User: The target is the Bacillus protein YoqH: MRQFIVALVICMNIVVNPYEAQASTSASLPCSVILNPLNKADKNAKGVALVYKVKLTASFPRTNISILGVHLPDPNTLGNYDTYEGFAFIPEKISWRFKLYPSEEDDGPTWAGRIDIITAEMKGVQIQVRPSNSKTEKLGLPVLTNSIKACK

The starting design is an 83-residue minibinder: QKLPIKIDKDGDIVTVKFRGMTIRFSKEGNTFNISPESDDDESYEIVIMALAELEKILISKDNSELTLDEVVEIFIKIVKDLQ

The predicted pose of the binder on its target:
Amino acid sequence: MRQFIVALVICMNIVVNPYEAQASTSASLPCSVILNPLNKADKNAKGVALVYKVKLTASFPRTNISILGVHLPDPNTLGNYDTYEGFAFIPEKISWRFKLYPSEEDDGPTWAGRIDIITAEMKGVQIQVRPSNSKTEKLGLPVLTNSIKACK
Amino acid sequence: QKLPIKIDKDGDIVTVKFRGMTIRFSKEGNTFNISPESDDDESYEIVIMALAELEKILISKDNSELTLDEVVEIFIKIVKDLQ
Repeated sequence: MRQFIVALVICMNIVVNPYEAQASTSASLPCSVILNPLNKADKNAKGVALVYKVKLTASFPRTNISILGVHLPDPNTLGNYDTYEGFAFIPEKISWRFKLYPSEEDDGPTWAGRIDIITAEMKGVQIQVRPSNSKTEKLGLPVLTNSIKACK
Repeated sequence: QKLPIKIDKDGDIVTVKFRGMTIRFSKEGNTFNISPESDDDESYEIVIMALAELEKILISKDNSELTLDEVVEIFIKIVKDLQ
């Protein structure tokens, strides 16, 4: 009799915690995700990605990723780089890169840009901001990152 | 009516030009970069449909045995089949 009461309490605690099963990557669009700095030295850097479907005239839906980045270091402090790019990818599968553009500001620009022709599903996508060289097209290491799983 | 597909190789990058779109392809490890750009703010449905099919292939398959040239050839074949 006493063992059944303890087992019921344990089972109720297990049933009350379904939260982890709901954390499985089924984010719906539109959503936004905060892009966080990878290096604690850049802790003031932040960004946001806005992810939504575009369905204007075609039968084929497209995914838009818009990125805004603030307090990014000057690209030239990170290596032989002169600009920033958005970078979306599924590891070992596919990546997309697109330019970001600086605002005209006296105190370090805001960087912004978008890509609107992705047709893949966003499952497993990671989003980054990376410095790049506009002449050589070489990408540097990411400054900001997050996973589509965090998109709300 | 079949429009020309122009292919240019420069080192590790293959550039395909078709119907006012430029698509740059490259490979880094087992990840294929696809960098499409419209020359005139126009989107061409054939190109978008071909990219959609290629994206499905690259996501569903083990890319370790695919070369950059093979991925570009797959893309070109899809474009030609849609024309």

How does it sit on the target?

Model: The binder's fourth strand pairs with target K93 and S95 through backbone hydrogen bonds. Its first helix lies across target F60, I94, I117 and T119, and binder loop residues N30 and N63 bond to target E92. Every structure and binding effect here comes from computation, not experiment. Each variant is compared with the reference, the best design so far.

User: Predict the consequence of M49E, L51E and E55I for target engagement.

Model: Probably little change. Helix residue 49 still touches target F60, and 51 has no steady contact either way. I55 keeps target I94 but loses the hydrogen bonds to W96, T119 and A120. A new bond from binder Y44 to target R62 may compensate. The reference stays.

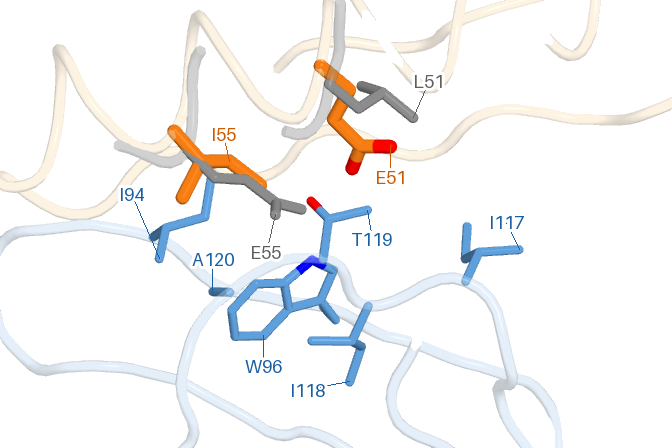
E55I and L51E near target I94, W96 and T119, with old side chains gray, new ones orange and target residues blue. Each close-up shows one of several predicted models, with close polar atoms joined by dashes; only those that persist from model to model count as bonds in the text.

User: What are I59V and N63M likely to do to binding?

Model: Likely diminish it. The shorter V59 gives up packing against target I90 and I94, though its backbone bonds to K93. M63 rests on target K93 but loses asparagine's bonds to the E92 and K93 backbone. Either loss could be responsible.

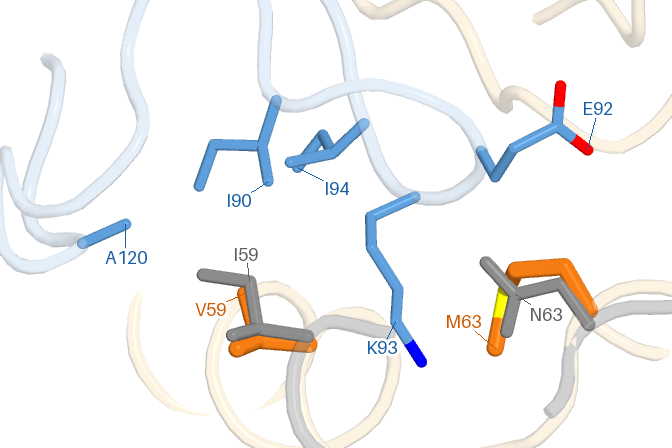
I59V and N63M beside target I90, E92, K93 and I94.

User: If K61G went into the binder, would the complex be more or less stable?

Model: About equally stable, by prediction, so it is not adopted. This loop residue bonds to target K93 through its backbone, which glycine does too.

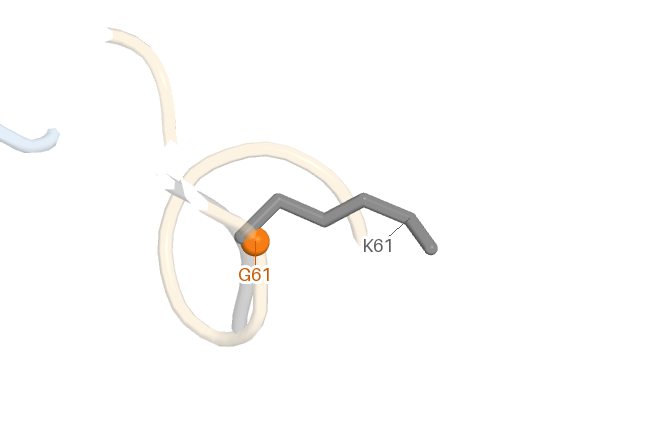
K61G, with the old binder laid onto the new pose.

User: Judge the T31G, L51M, E55G variant: does binding drop?

Model: Yes, it is predicted to drop. Strand residue 31 loses its bond to target E92 and its packing on I94. G55 loses glutamate's hydrogen bonds and only grazes I94, while M51 gains target I117. Glycine also tends to loosen strands and helices, so either glycine could contribute.

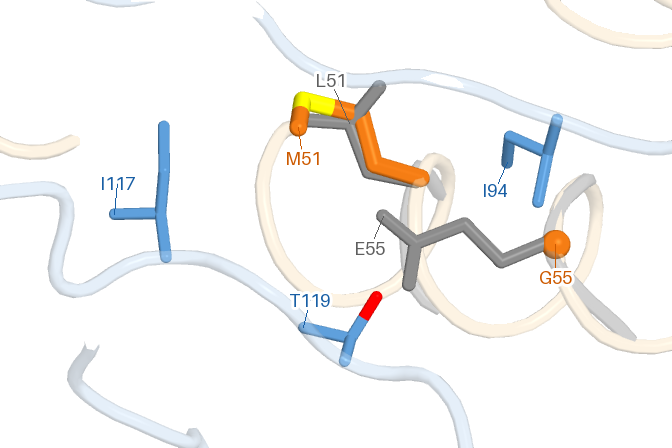
E55G and L51M near target I94, I117 and T119.

User: Are P36N, I48V and A52L together deleterious to binding?

Model: Yes, severely so in the model. Strand residue 36 still meets target I117, but helix residue 48 trades target R62 and I117 for F60. L52 faces target F60 and T119, as alanine does, and its bulk may crowd them.

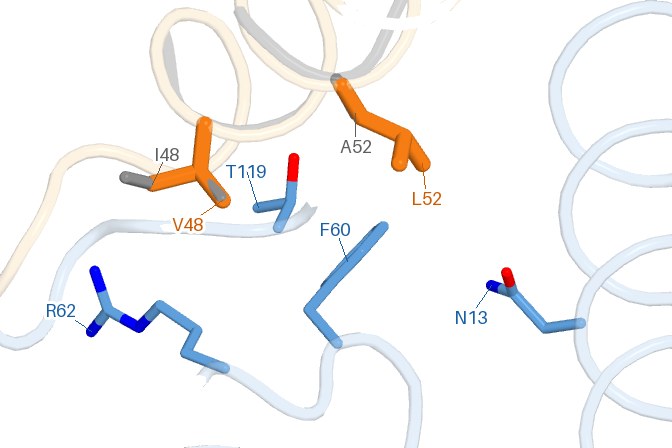
I48V and A52L near target F60, R62 and T119.

User: What consequence do you predict for N30A?

Model: Probably much weaker engagement. Alanine cannot make the side-chain hydrogen bond to target E92. The pose shifts, A30 pairs with the backbone of target R97, and binder T31 and F32 lose their bonds to target E92 and K93. N30 seems to hold the strand in register.

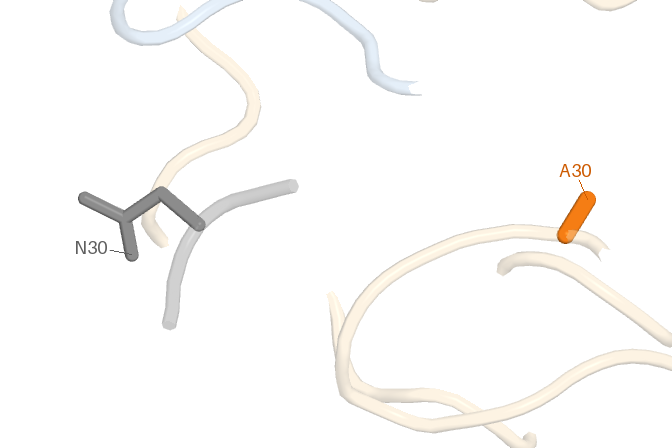
N30A, with the old binder laid onto the new pose.

User: What's R24H likely to do to binding?

Model: Likely next to nothing. Histidine on the third strand loses arginine's salt bridge to target E137, suggesting that this pair contributes little. The reference is unchanged.

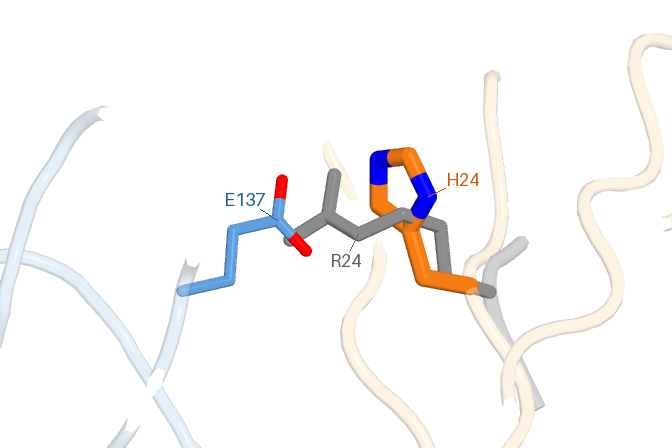
R24H opposite target E137.

User: With K2N and P36V, would the complex be more or less stable?

Model: It is expected to be about equally stable, and neither edit is kept. Loop residue 2 has no steady target contact before or after. Valine, compact and nonpolar like proline, preserves the packing against target I117.

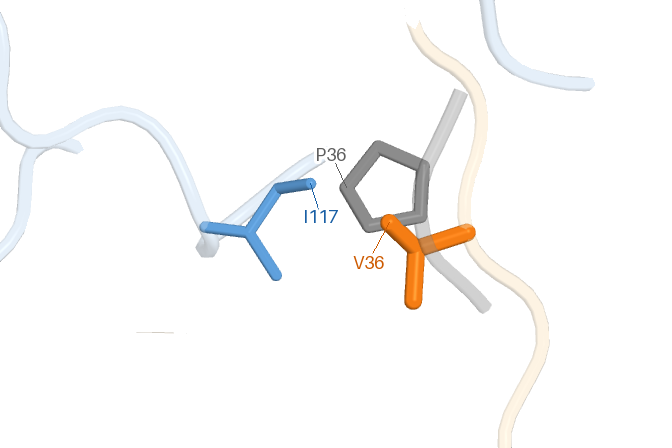
P36V against target I117.

User: Judge R24D, F32Y and M49I: does binding drop?

Model: Yes, predicted binding drops sharply. D24 replaces the salt bridge with a negative charge close to target E137, which may repel it. Y32 retains the strand pairing with target K93 and S95, and I49 still touches F60.

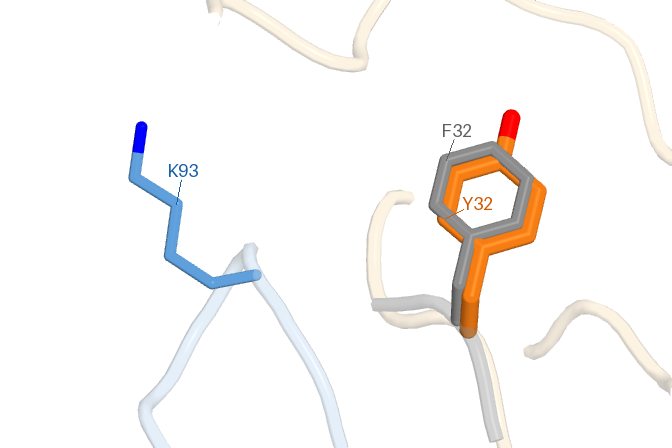
F32Y beside target K93.

User: Is F32Y alone deleterious?

Model: Yes, the prediction is deleterious, though less so than for the triple edit. The backbone bonds to target K93 and S95 persist, so contacts don't explain it. Perhaps the added hydroxyl sits poorly in a nonpolar space.

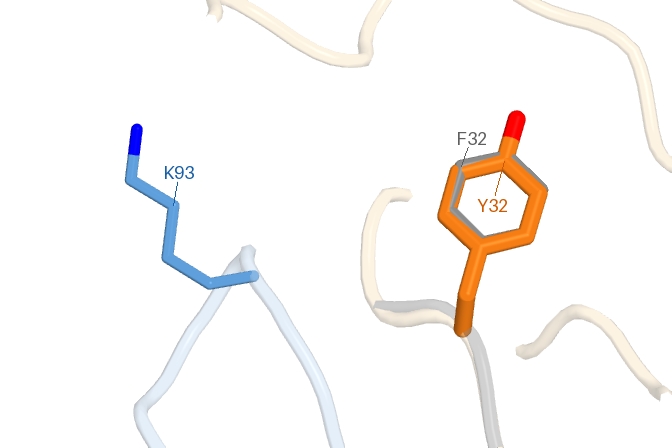
F32Y near target K93, with the old binder laid onto the new pose.

User: Predict how L58F affects engagement.

Model: Probably stronger engagement, and this becomes the reference. Both helix side chains lie against target I94, but the ring may fill the space better. Nearby, binder I34 moves from target I94 to W96, and binder E55 gains packing on target T119.

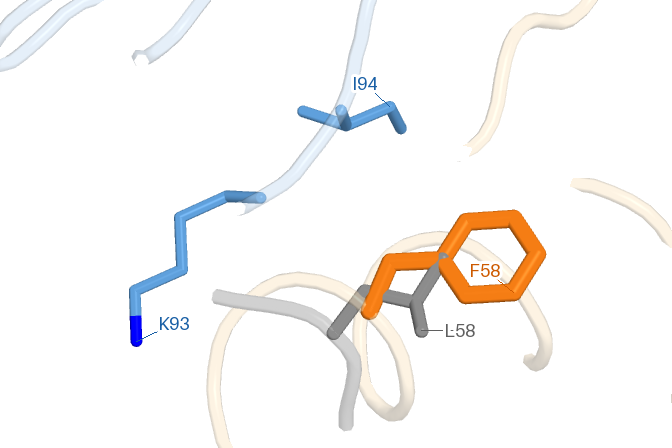
L58F beside target K93 and I94.

User: What are N30S, E45A and A52Y likely to do on that background?

Model: Likely diminish binding greatly. S30 touches target E92 without hydrogen bonding to it, and helix residue 45 loses target T57 and A58. Y52 puts a large ring against target F60 and T119. The lost E92 bond and crowding at 52 are both plausible causes.

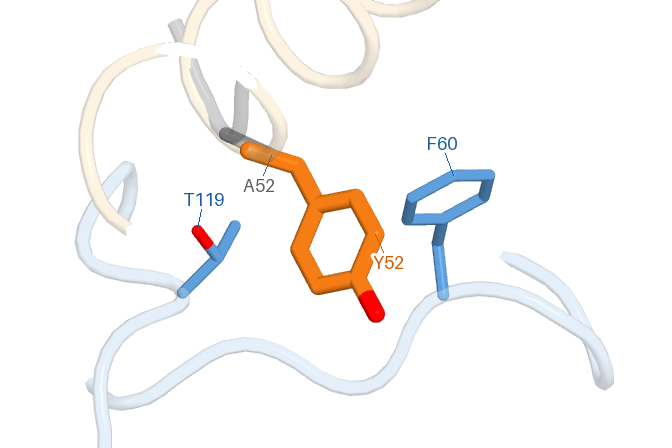
A52Y against target F60 and T119.

User: Would F32Y, A52V and F58D make the complex more or less stable?

Model: Much less stable, as modelled. D58 brings charge to a nonpolar contact and leaves target I94 for K93. V52 still meets target F60 and T119, and Y32, unfavorable alone, stays paired. The pose shifts, and binder T31, N33 and I34 lose hydrogen bonds along the target strand.

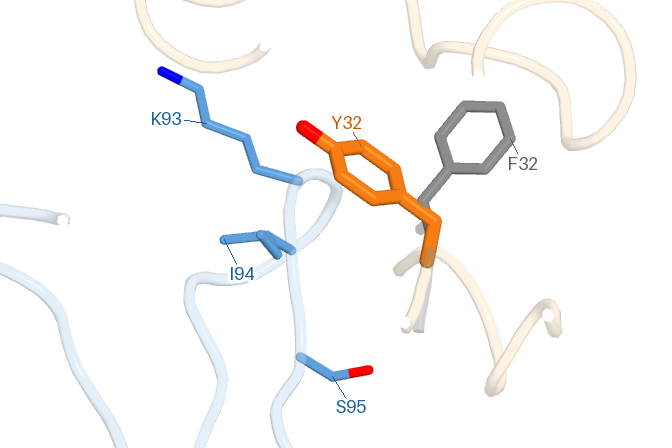
F32Y beside target K93, I94 and S95.

User: Judge F32H with I48L: does binding drop?

Model: Yes, it is predicted to drop steeply. H32 keeps its backbone pairing, and L48 still contacts target R62 and I117. Binder T31 and N63 lose contacts around target K93. A polar ring at 32 or altered branching at 48 may disturb the fit, but the pair cannot be separated.

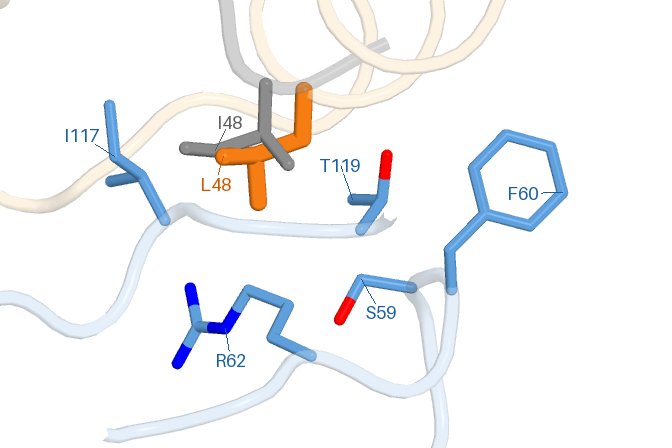
I48L among target F60, R62, I117 and T119.

User: Are S43G and K61G together deleterious?

Model: No, they are predicted to be advantageous, and both join the reference. In this background, loop residue 43 has no steady target contact and 61 only brushes target K93, before and after. Binder Y44 gains a hydrogen bond to target R62. K61G was neutral on the starting design, so loop flexibility from G43 is a plausible but unproven explanation.

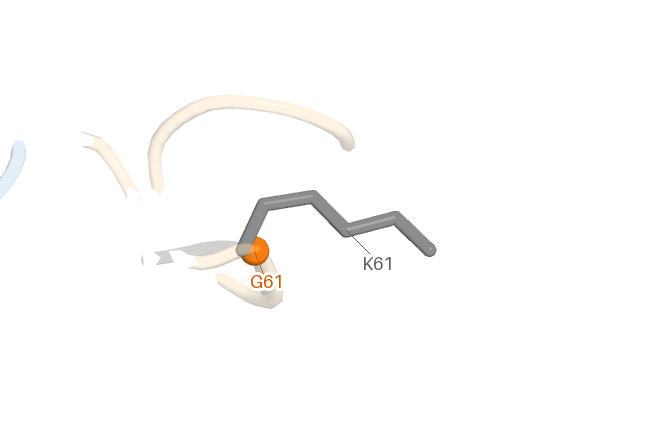
K61G, with no target residue close enough to be drawn.

User: Predict the consequence of N33H, A52S and F58L.

Model: Probably stronger engagement, so all three enter the reference. Like asparagine, H33 bonds to target S95 and touches R97, but its ring also reaches F87 and L139. S52 stays small while adding a hydrogen bond to target T119. Position 58 returns to leucine, still against target I94. Binder E28 also gains a salt bridge to target R130. No single edit can take the credit.

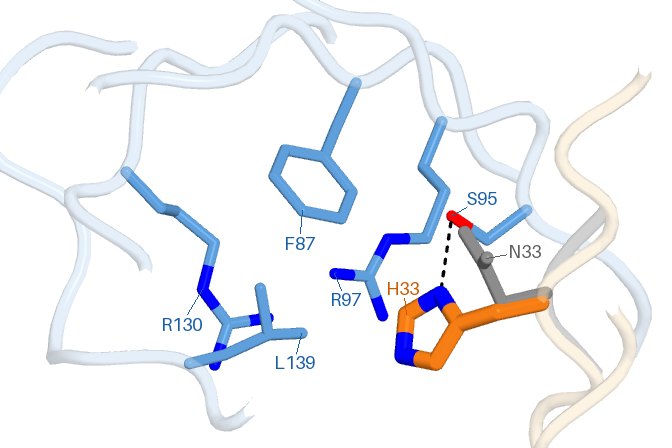
N33H among target F87, S95, R97 and L139.

User: Which design comes out best overall?

Model: That one, carrying N33H, S43G, A52S and K61G. It is predicted to bind far better than the start, with a confidently modelled interface: QKLPIKIDKDGDIVTVKFRGMTIRFSKEGNTFHISPESDDDEGYEIVIMALSELEKILISGDNSELTLDEVVEIFIKIVKDLQ

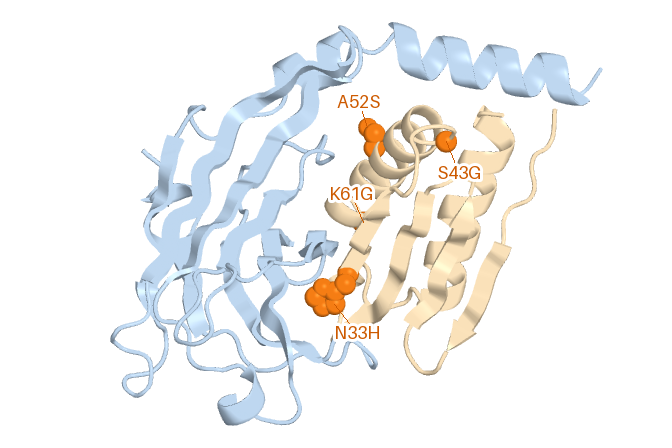
The final complex, with the target pale blue, the binder pale orange and side chains that differ from the start as orange spheres.

User: What does this target want from a binder?

Model: The predictions favor a strand, binder residues 31 to 35, paired along target E92 to R97. Asparagine at 30 appears to anchor it, phenylalanine is preferred at 32, and histidine suits 33. Proline or valine at 36 covers target I117.

On the helix, they favor I48 against target R62 and I117, a small residue at 52 facing T119, and leucine or phenylalanine at 58 with I59 against I94. E55 bonds to target W96, T119 and A120, although a variant with isoleucine there holds level. N63 secures the target's E92–K93 backbone, and glycine suits loop positions 43 and 61.

The clearest things to avoid are losing N30's hydrogen bond and placing tyrosine at 32. Larger side chains at 52, aspartate at 24 or 58, and glycine at 31 or 55 also accompany weaker predicted binding, though only in combination with other edits.